The target is a phage integrase N-terminal SAM-like domain-containing protein from Enterocloster clostridioformis.

Target sequence: MTEEYINQFQSYLRNEEKAKATISKYLHDVKEMLVFIESMDLNKESLMEYRKHLSRQYKPQTVNGKLSAINAFLKFRDLLELPV

Starting antibody Fv, numbered sequentially along each chain: VH: DVQLQESGPSLVKPSQTLSLTCSVTGDSVSSGFWSWIRKFPGNRLEYMGYVSFSGSTAYNPSLKSRISITRDTSKNQYYLDLNSVTTEDTATYYCANYYFDYWGQGTLVTVSA VL: DIVLTQSPATLSVTPGNSVSLSCRASQSIDERLHWYQQKSHESPRLLIKAADELESGIPSRFSGSGSGTDFTLSINSVETEDFGMYFCQQFYGNLYTFGGGTKLEIK

In silico complex, binder last:
Amino acid sequence: MTEEYINQFQSYLRNEEKAKATISKYLHDVKEMLVFIESMDLNKESLMEYRKHLSRQYKPQTVNGKLSAINAFLKFRDLLELPV
Amino acid sequence: DVQLQESGPSLVKPSQTLSLTCSVTGDSVSSGFWSWIRKFPGNRLEYMGYVSFSGSTAYNPSLKSRISITRDTSKNQYYLDLNSVTTEDTATYYCANYYFDYWGQGTLVTVSA
Amino acid sequence: DIVLTQSPATLSVTPGNSVSLSCRASQSIDERLHWYQQKSHESPRLLIKAADELESGIPSRFSGSGSGTDFTLSINSVETEDFGMYFCQQFYGNLYTFGGGTKLEIK
Repeated sequence: MTEEYINQFQSYLRNEEKAKATISKYLHDVKEMLVFIESMDLNKESLMEYRKHLSRQYKPQTVNGKLSAINAFLKFRDLLELPV
Repeated sequence: DVQLQESGPSLVKPSQTLSLTCSVTGDSVSSGFWSWIRKFPGNRLEYMGYVSFSGSTAYNPSLKSRISITRDTSKNQYYLDLNSVTTEDTATYYCANYYFDYWGQGTLVTVSA
Repeated sequence: DIVLTQSPATLSVTPGNSVSLSCRASQSIDERLHWYQQKSHESPRLLIKAADELESGIPSRFSGSGSGTDFTLSINSVETEDFGMYFCQQFYGNLYTFGGGTKLEIK
């Protein structure tokens, strides 16, 4: 995942009118996921393993917060990949 | 019920390659992440690295290019190769899943002339 | 490479007293640090996850604090069963590292 994608995601979040603190948290949580899957494709299998990773490392409330960031990123990616 | 078991030589000469096998039952090495850890005399733990469900690996930088972790999904096994061993590599070697829910029994490997 | 430095290497304490064990990271790792106890002939036992979250089944005399680079495991009123090795472990990235450990022993 390139730094350009992260910058585009940040811009997407600004356009969604997220608060500055929320944007910072979402970028952090998405970067964390991208490090975890670094040499894998982002797909159903790698996302399932990442959800398991989070559940083993954190309490449920924290996991839910991190998943919100991941879901926002997946929505952003779907919008980028929509046909013209 | 997940079980992990290490196998391999208990004695390796300096400069040789230490090779160990972890046999997994009750779960598949084609899913999840699978780790090697070692415990030195004096009880210090070192996380050596993992191989993932996709075949990707990550290794402790202190082991640099000496380490290789591979898998064979058809045998449901994964492997440790540690090259150019010295007496400082004498340790008990464990296989474990990434979250440390399941550990092998450990195998002592002595590096000695 | 994220290095975890634990201090002291050995901590002698009389049962009933309280202690604090330190773990320092070479870079910020946010709250992504676990604490483990390891007694002789046993696999490590998770005590505290994510810096301050007490694991189910662990006595409340254990607590954790810290974030960024400085982390503390505290044991109030140490009991004889608490003697052994204590390790911190980071999960900031996908490659774990352990601290060098602190041996908690009877004074």

All structures and outcomes here were computed rather than measured, so every statement about binding is a prediction.

## Round 1: VH Y99F

Y99F removed the hydroxyl from VH Tyr99 in CDR-H3. The starting design had no reliably modelled position on the target, so the tyrosine had no assignable partners. The edit was computed to be unfavorable and was dropped. The variant could not be placed either, leaving no contacts to explain the result.

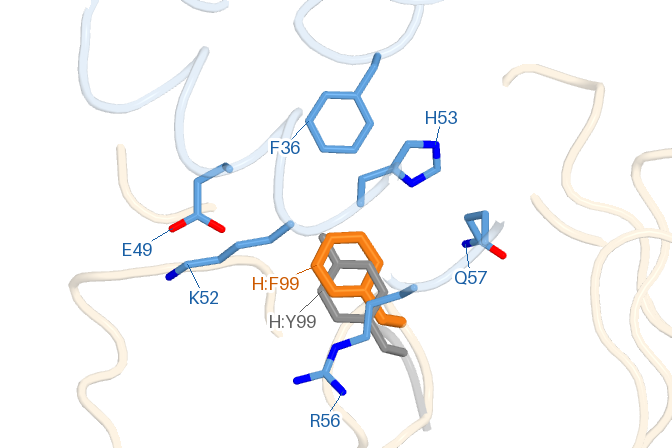
VH Y99F, with the old side chain in gray, the new one in orange and target residues, including Glu49, His53 and Arg56, in blue. In every panel, a dashed line is a polar contact in that particular model; the text counts only contacts that most of the models share.

## Round 2: VL R32L

R32L exchanged the long, positive VL Arg32 of CDR-L1, whose partners were unknown, for a hydrophobic leucine. This was predicted to destabilize the complex, and arginine stayed. The binding mode remained unresolved and offered no explanation.

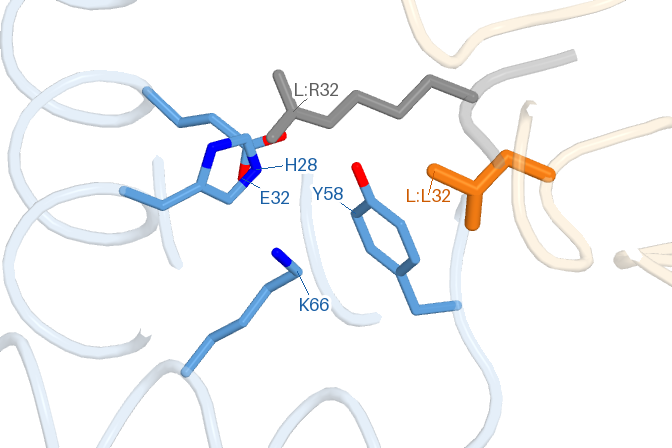
VL R32L with target His28, Glu32, Tyr58 and Lys66.

## Round 3: VL Y96R

In CDR-L3, Y96R put a flexible cation in place of aromatic VL Tyr96, which had no established contacts. The change was computed to be unfavorable and was not kept. Without a dependable model of either complex, the cause was unclear.

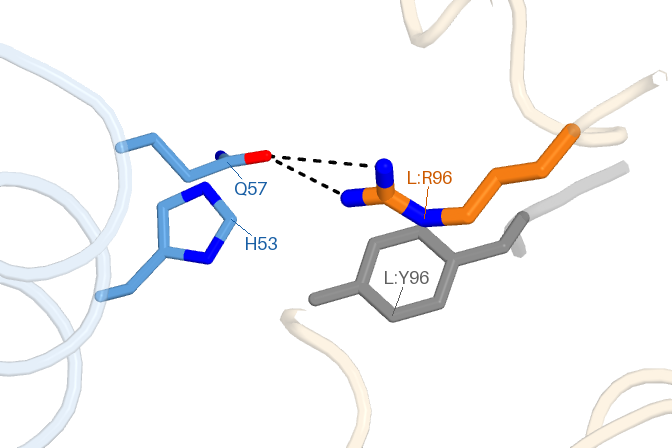
VL Y96R with target His53 and Gln57.

## Round 4: VL K49N/E53W

K49N/E53W replaced two charged residues with no known partners, framework VL Lys49 and CDR-L2 Glu53, with a small amide and a bulky aromatic. Together they were predicted to destabilize the complex. No clear docking emerged, neither edit could be singled out, and the starting design remained the current lead.

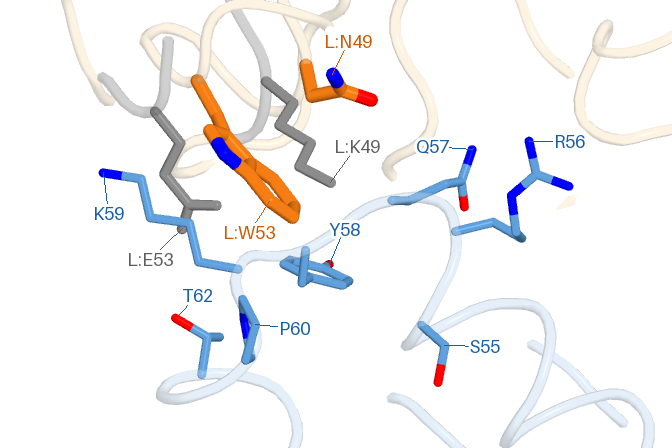
VL K49N/E53W with the target stretch from Ser55 to Pro60.

## Round 5: VL R32T

R32T gave VL Arg32, still without defined contacts, a short, branched, polar replacement. It was predicted to stabilize the complex, and the variant became the current lead.

The Fv now took up a credible position, with VL Thr32 resting against Tyr58 in a target loop. Since leucine had been unfavorable here, removing the charge was evidently not enough. Threonine's compact shape or its hydroxyl may have suited the space beside the ring.

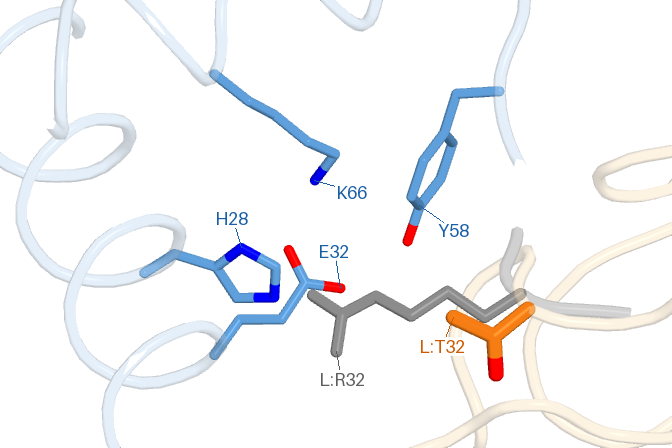
VL R32T with target His28, Glu32, Tyr58 and Lys66.

## Round 6: VH Y99W

Y99W enlarged VH Tyr99, which in the current lead lay against target Lys52, His53, Arg56 and Gln57 and hydrogen-bonded to the His53 backbone. The edit was computed to be strongly unfavorable and was discarded.

The model no longer settled on a binding mode. With phenylalanine also unfavorable earlier, an aromatic ring alone seemed insufficient, and this helical surface probably suited tyrosine's particular shape and hydroxyl.

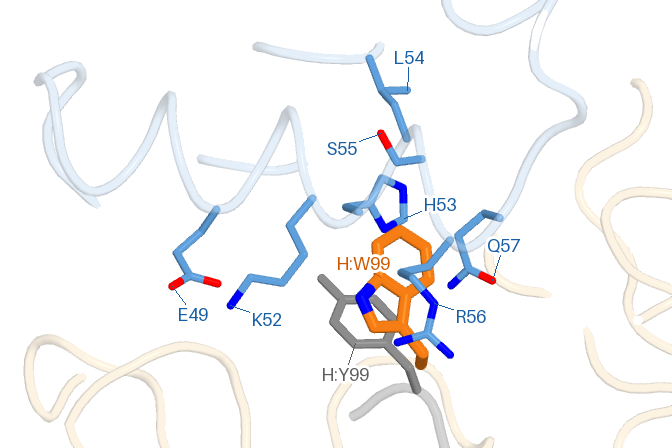
VH Y99W laid onto the earlier design's pose, with target Lys52, His53, Arg56 and Gln57.

## Round 7: VH Y98V

Y98V shortened VH Tyr98, a CDR-H3 residue that leaned on target Phe36. Valine was predicted to destabilize the complex greatly, so tyrosine was retained. The variant could not be docked with confidence. Although hydrophobic, valine was probably too short to maintain the contact with that ring.

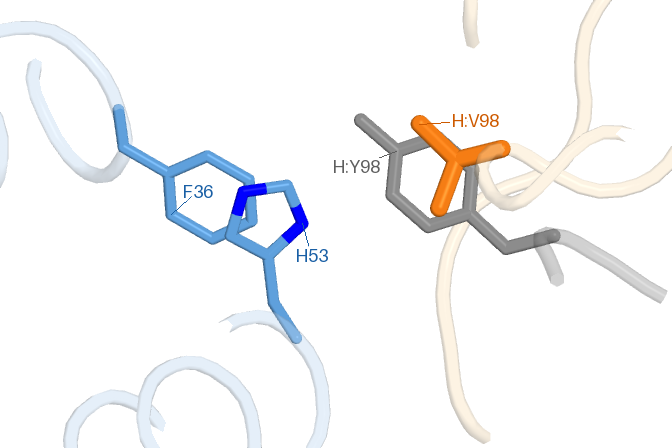
VH Y98V with target Phe36 and His53.

## Round 8: VH T57H/Y98R

T57H/Y98R changed VH Thr57 in CDR-H2, which had no persistent target partner, along with VH Tyr98, the neighbor of target Phe36. The pair was computed to be favorable and became the current lead.

VH Arg98 still reached Phe36, plausibly because a long chain ending in a flat guanidinium group can lie against a ring. VH His57 made no lasting contact, and VH Tyr99 lost its hydrogen bond to the target His53 backbone. These contacts did not explain the gain, and neither edit could be credited alone.

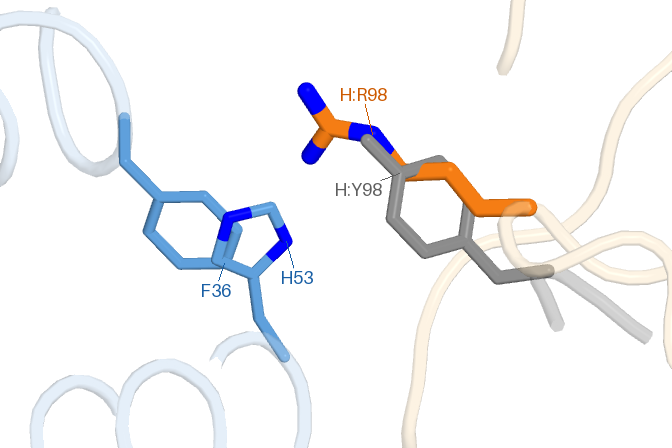
VH Y98R with target Phe36 and His53.

## Round 9: VH F33L/R98Y

F33L/R98Y trimmed VH Phe33 in CDR-H1, which touched target Phe36 and Met40, and returned VH Arg98, also against Phe36, to tyrosine. The combination was predicted to stabilize the complex greatly and was carried forward as the current lead.

VH Leu33 now met target Glu49, while Tyr98 kept the Phe36 contact. In CDR-H2, VH Ser52 took over from Ser54 against target Met40, and VH Ser56 nestled against target Ser39 and hydrogen-bonded to its backbone. A hydrogen bond from the VH Gly32 backbone to target Glu49 was lost. The smaller leucine may have let CDR-H2 settle onto the target loop, though its effect was not separated from the restored tyrosine's.

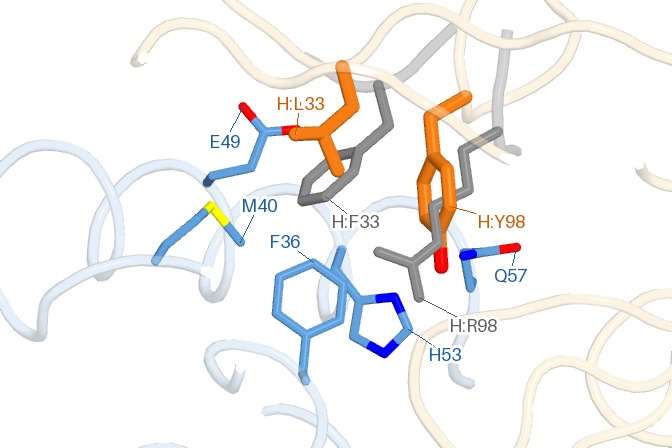
VH F33L/R98Y with target Phe36, Met40, Glu49 and His53.

## Round 10: VH L33R/Y99D

L33R/Y99D introduced two charges. VH Leu33 had touched target Glu49. VH Tyr99 had hydrogen-bonded to target Glu49 and the His53 backbone while covering Lys52, His53, Arg56 and Gln57. The result was computed to be highly unfavorable, and both edits were dropped.

VH Arg33 lay against target Phe36 and bonded to its backbone. VH Asp99 hydrogen-bonded to target His53 and Gln57 and touched Arg56, but no longer reached Glu49 or Lys52. VH Tyr98 and Asp101 gained packing against target His53 and Arg56, respectively, while VH Ser52 and Ser56 lost their hold on target Met40 and Ser39. The new contacts apparently could not replace the ring's broad coverage and the CDR-H2 grip.

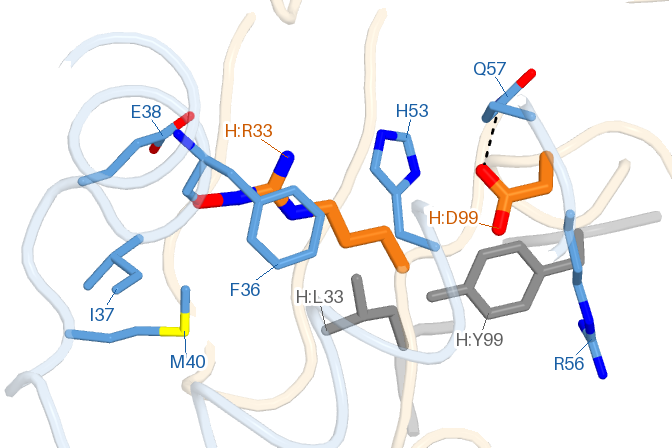
VH L33R/Y99D with target Phe36, Met40, His53, Arg56 and Gln57.

## Round 11: VH L33Y/VL H34L

This round put an aromatic ring in place of VH Leu33, beside target Glu49, and a leucine in place of VL His34, a CDR-L1 residue that touched and hydrogen-bonded to target Gln57. A large destabilization of the complex was predicted, and the current lead stood.

No reliable docking remained. Leucine's side chain cannot hydrogen-bond to a glutamine, and tyrosine may have crowded VH position 33. Either could have been responsible.

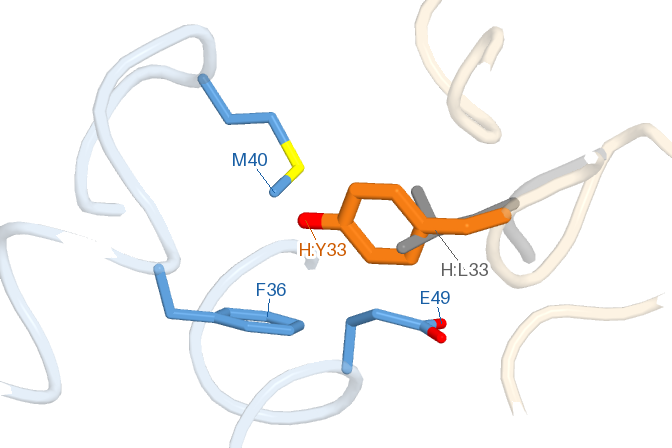
VH L33Y laid onto the earlier design's pose, with target Phe36, Met40 and Glu49.

## Round 12: VL F91I/N94I

F91I/N94I placed two isoleucines in CDR-L3, where VL Phe91 had pressed against target Gln57 and Tyr58, and VL Asn94 against target Phe36. The pair was computed to be strongly unfavorable and was set aside.

The binding mode became uncertain. Isoleucine's branching may have fitted poorly where a flat ring and a small amide had sat, but the two effects could not be separated.

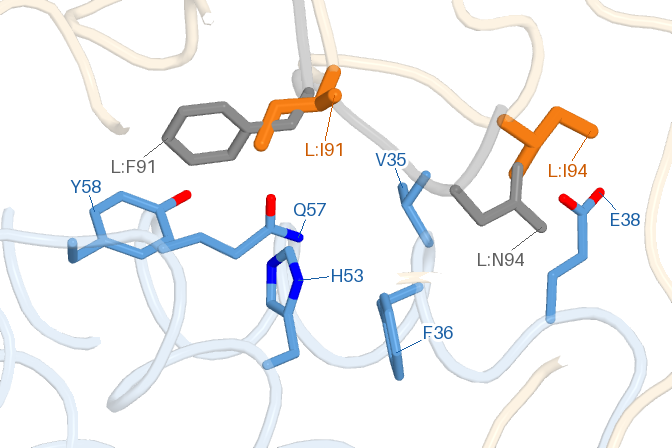
VL F91I/N94I laid onto the earlier design's pose, with target Phe36, Gln57 and Tyr58.

## Round 13: VH Y99L/VL H34T

These edits replaced two rings that contacted target Gln57: VH Tyr99, which also spanned the helix back to target Glu49, and VL His34, which hydrogen-bonded to the glutamine. They were predicted to destabilize the complex severely and were not kept.

The Fv again lacked a dependable placement. Leucine could make neither of the tyrosine's hydrogen bonds, and threonine, though polar, was probably too short to stand in for histidine.

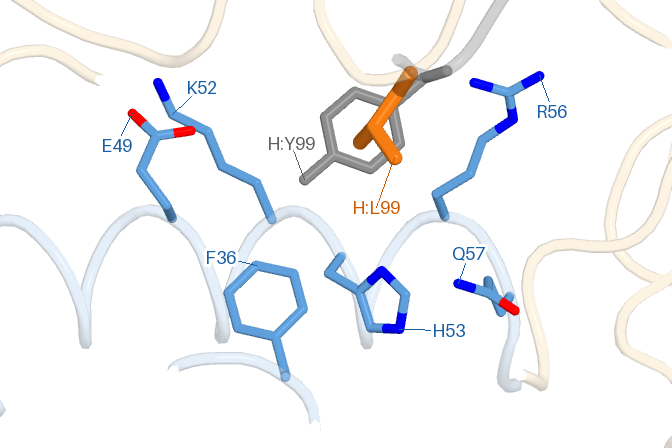
VH Y99L with target Glu49, Lys52, His53, Arg56 and Gln57.

## Round 14: VH D101F/VL H34Y

Aromatics replaced VH Asp101 in CDR-H3, which formed a salt bridge with target Arg56, and VL His34, the partner of target Gln57. The change was computed to be very unfavorable, leaving the current lead in place.

The complex could not be modelled with confidence. Phenylalanine cannot form the salt bridge, and tyrosine may have been too long for the histidine's site. All three replacements of VL His34 so far had come with another edit, so its own importance remained an inference.

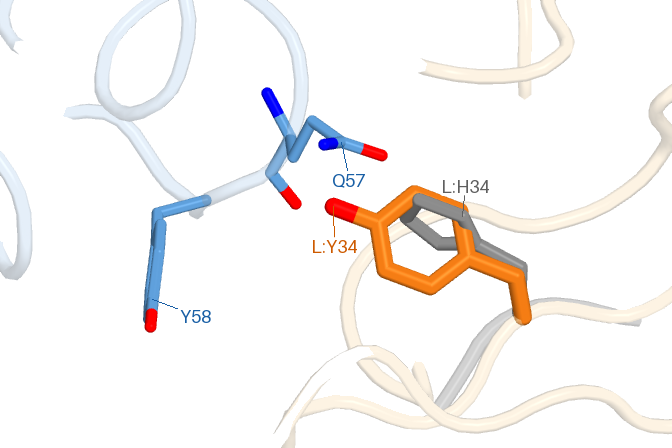
VL H34Y laid onto the earlier design's pose, with target Gln57 and Tyr58.

## Round 15: VL D52A/E53Q

D52A/E53Q neutralized two CDR-L2 acids facing target Lys59. VL Asp52 had formed a salt bridge with it, and VL Glu53 had lain alongside it. The edits were predicted to destabilize the complex, and both acids were retained.

VL Ala52 had no consistent partner, while Gln53 stayed against target Lys59 and bonded to its backbone. VL Asp30 gained contact with target His28, but VH Ser56 lost its packing with target Ser39, and VH Tyr99 lost its Gln57 contact and His53 backbone bond. Giving up negative charge beside the lysine probably cost more than the new hydrogen bond returned.

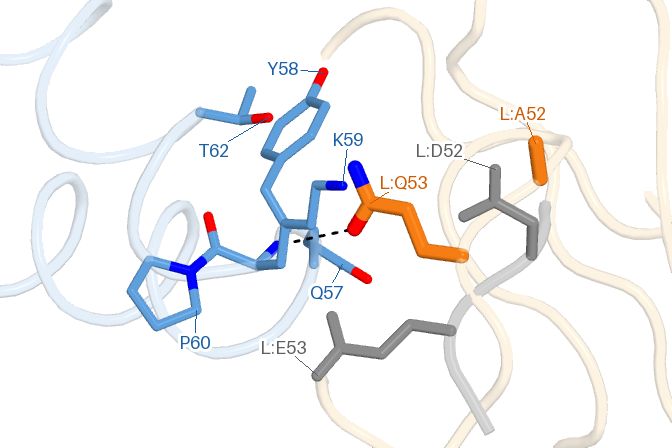
VL D52A/E53Q with target Tyr58, Lys59 and Pro60.

## Round 16: VL F91W/Y96K

F91W/Y96K enlarged VL Phe91, which sat against target Gln57 and Tyr58, and put a lysine at VL Tyr96, which hydrogen-bonded to Gln57. This was computed to be unfavorable and was discarded.

VL Trp91 touched target His53, Arg56 and Gln57 but left Tyr58, and VL Lys96 found no regular partner. VH Tyr99 lost its Gln57 contact and His53 backbone bond, perhaps displaced by the larger ring. VL Lys49 gained a bond to the target Ser55 backbone, and a like-charge approach between VL Asp30 and target Glu32 disappeared. Disruption around Gln57 seemed to outweigh both gains.

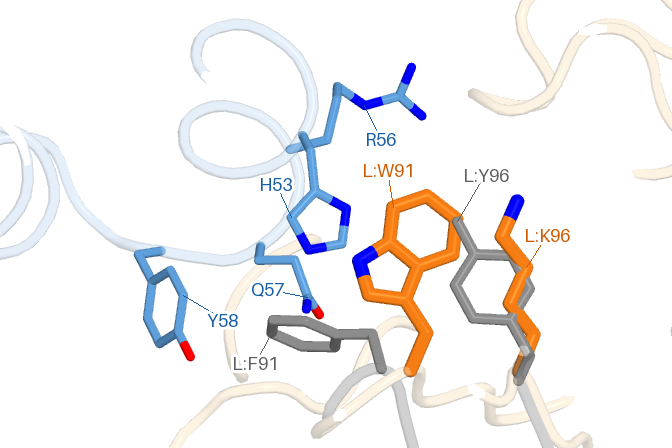
VL F91W/Y96K with target His53, Arg56, Gln57 and Tyr58.

## Round 17: VH Y99P/VL K49R

Proline replaced VH Tyr99, with its broad contact from target Glu49 to Gln57, and arginine replaced VL Lys49, which only grazed target Ser55 through Tyr58. The pair was predicted to destabilize the complex greatly and was dropped.

The Fv shifted on the target. VH Pro99 touched only target Arg56, whose backbone bonded to VL Arg49. VH Ser31 gained hydrogen bonds to target Glu49 and Lys52, VH Leu33 moved from Glu49 to Phe36, and VH Ser52 and Phe53 left target Met40. Losing the tyrosine was a plausible cause, though it was not isolated.

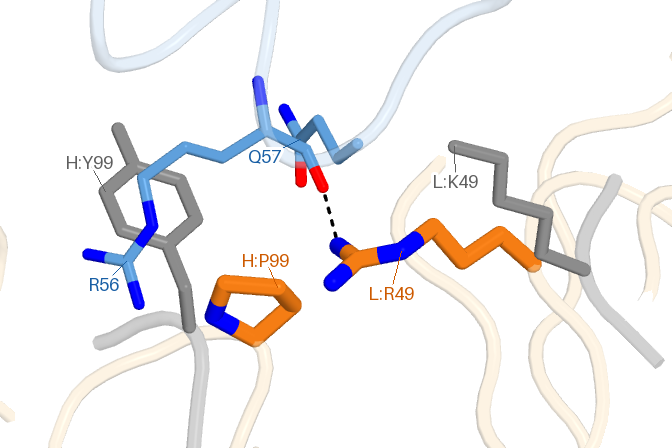
VH Y99P/VL K49R, with the old binder laid onto the new pose, and target Arg56 and Gln57.

## Round 18: VH Y50S/Y98K

Y50S/Y98K removed two rings: VH Tyr50 in CDR-H2, which lightly brushed target Phe36, Ser39 and Met40, and VH Tyr98, which rested on Phe36. The outcome was computed to be highly unfavorable, and neither edit was kept.

No trustworthy binding mode was found. Lysine lacks the flat group shared by tyrosine and arginine, and serine may have left a gap beneath the neighboring loops, but their separate effects were unknown.

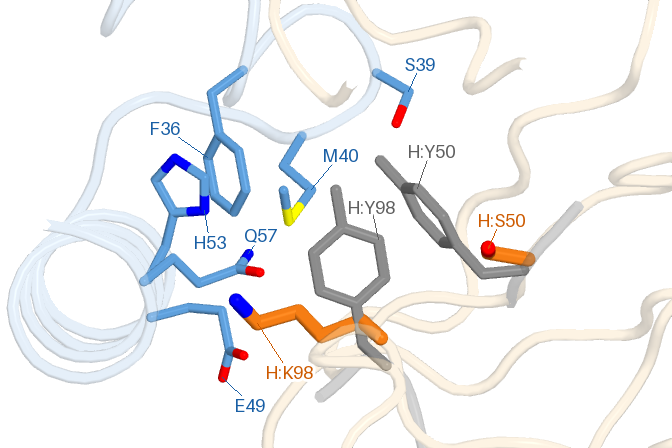
VH Y50S/Y98K laid onto the earlier design's pose, with target Phe36, Ser39 and Met40.

## The resulting design

The best design came from round 9 and differed from the start by VH F33L/T57H and VL R32T. Its complex was predicted to be far more stable than the starting one, with moderate confidence in the modelled interface.

Final sequence: VH: DVQLQESGPSLVKPSQTLSLTCSVTGDSVSSGLWSWIRKFPGNRLEYMGYVSFSGSHAYNPSLKSRISITRDTSKNQYYLDLNSVTTEDTATYYCANYYFDYWGQGTLVTVSA VL: DIVLTQSPATLSVTPGNSVSLSCRASQSIDETLHWYQQKSHESPRLLIKAADELESGIPSRFSGSGSGTDFTLSINSVETEDFGMYFCQQFYGNLYTFGGGTKLEIK

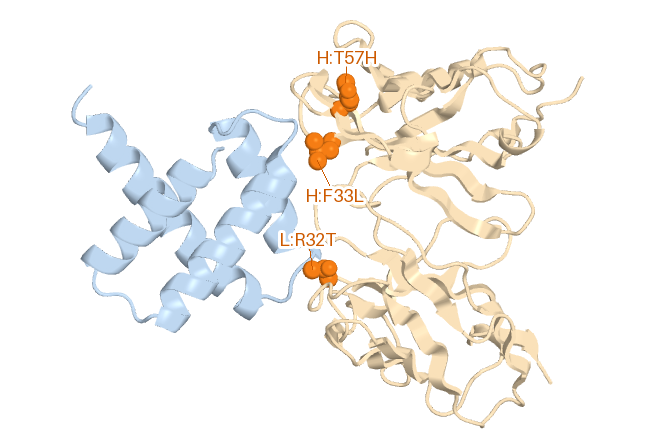
The whole final complex, with the target in pale blue, the binder in pale orange and side chains that differ from the start as orange spheres.

## What the predictions favor

Along the target helix from Glu49 to Gln57, the predictions favored tyrosine at VH 99, combining broad packing with two hydrogen bonds. Target charges were best met by acids, with VH Asp101 at Arg56 and VL Asp52 at Lys59. Target Gln57 suited hydrogen-bonding rings, VL His34 and Tyr96, while Tyr58 suited VL Phe91 and a small, polar threonine at VL 32.

At target Phe36, the predictions favored a long side chain with a flat end at VH 98, tyrosine in the best design. Leucine at VH 33 accompanied a close CDR-H2 fit, with VH Ser52 and Phe53 against target Met40, and VH Ser56 and the His57 backbone hydrogen-bonded to target Ser39.

The predictions argued against replacing VH Tyr99, shortening VH 98, placing leucine or arginine at VL 32, or putting a cation at VL 96. They also disfavored removing the salt bridges or disturbing the rings around target Gln57, although that evidence came mostly from paired edits. Extra hydrogen bonds were not enough when existing packing or charge pairing was lost.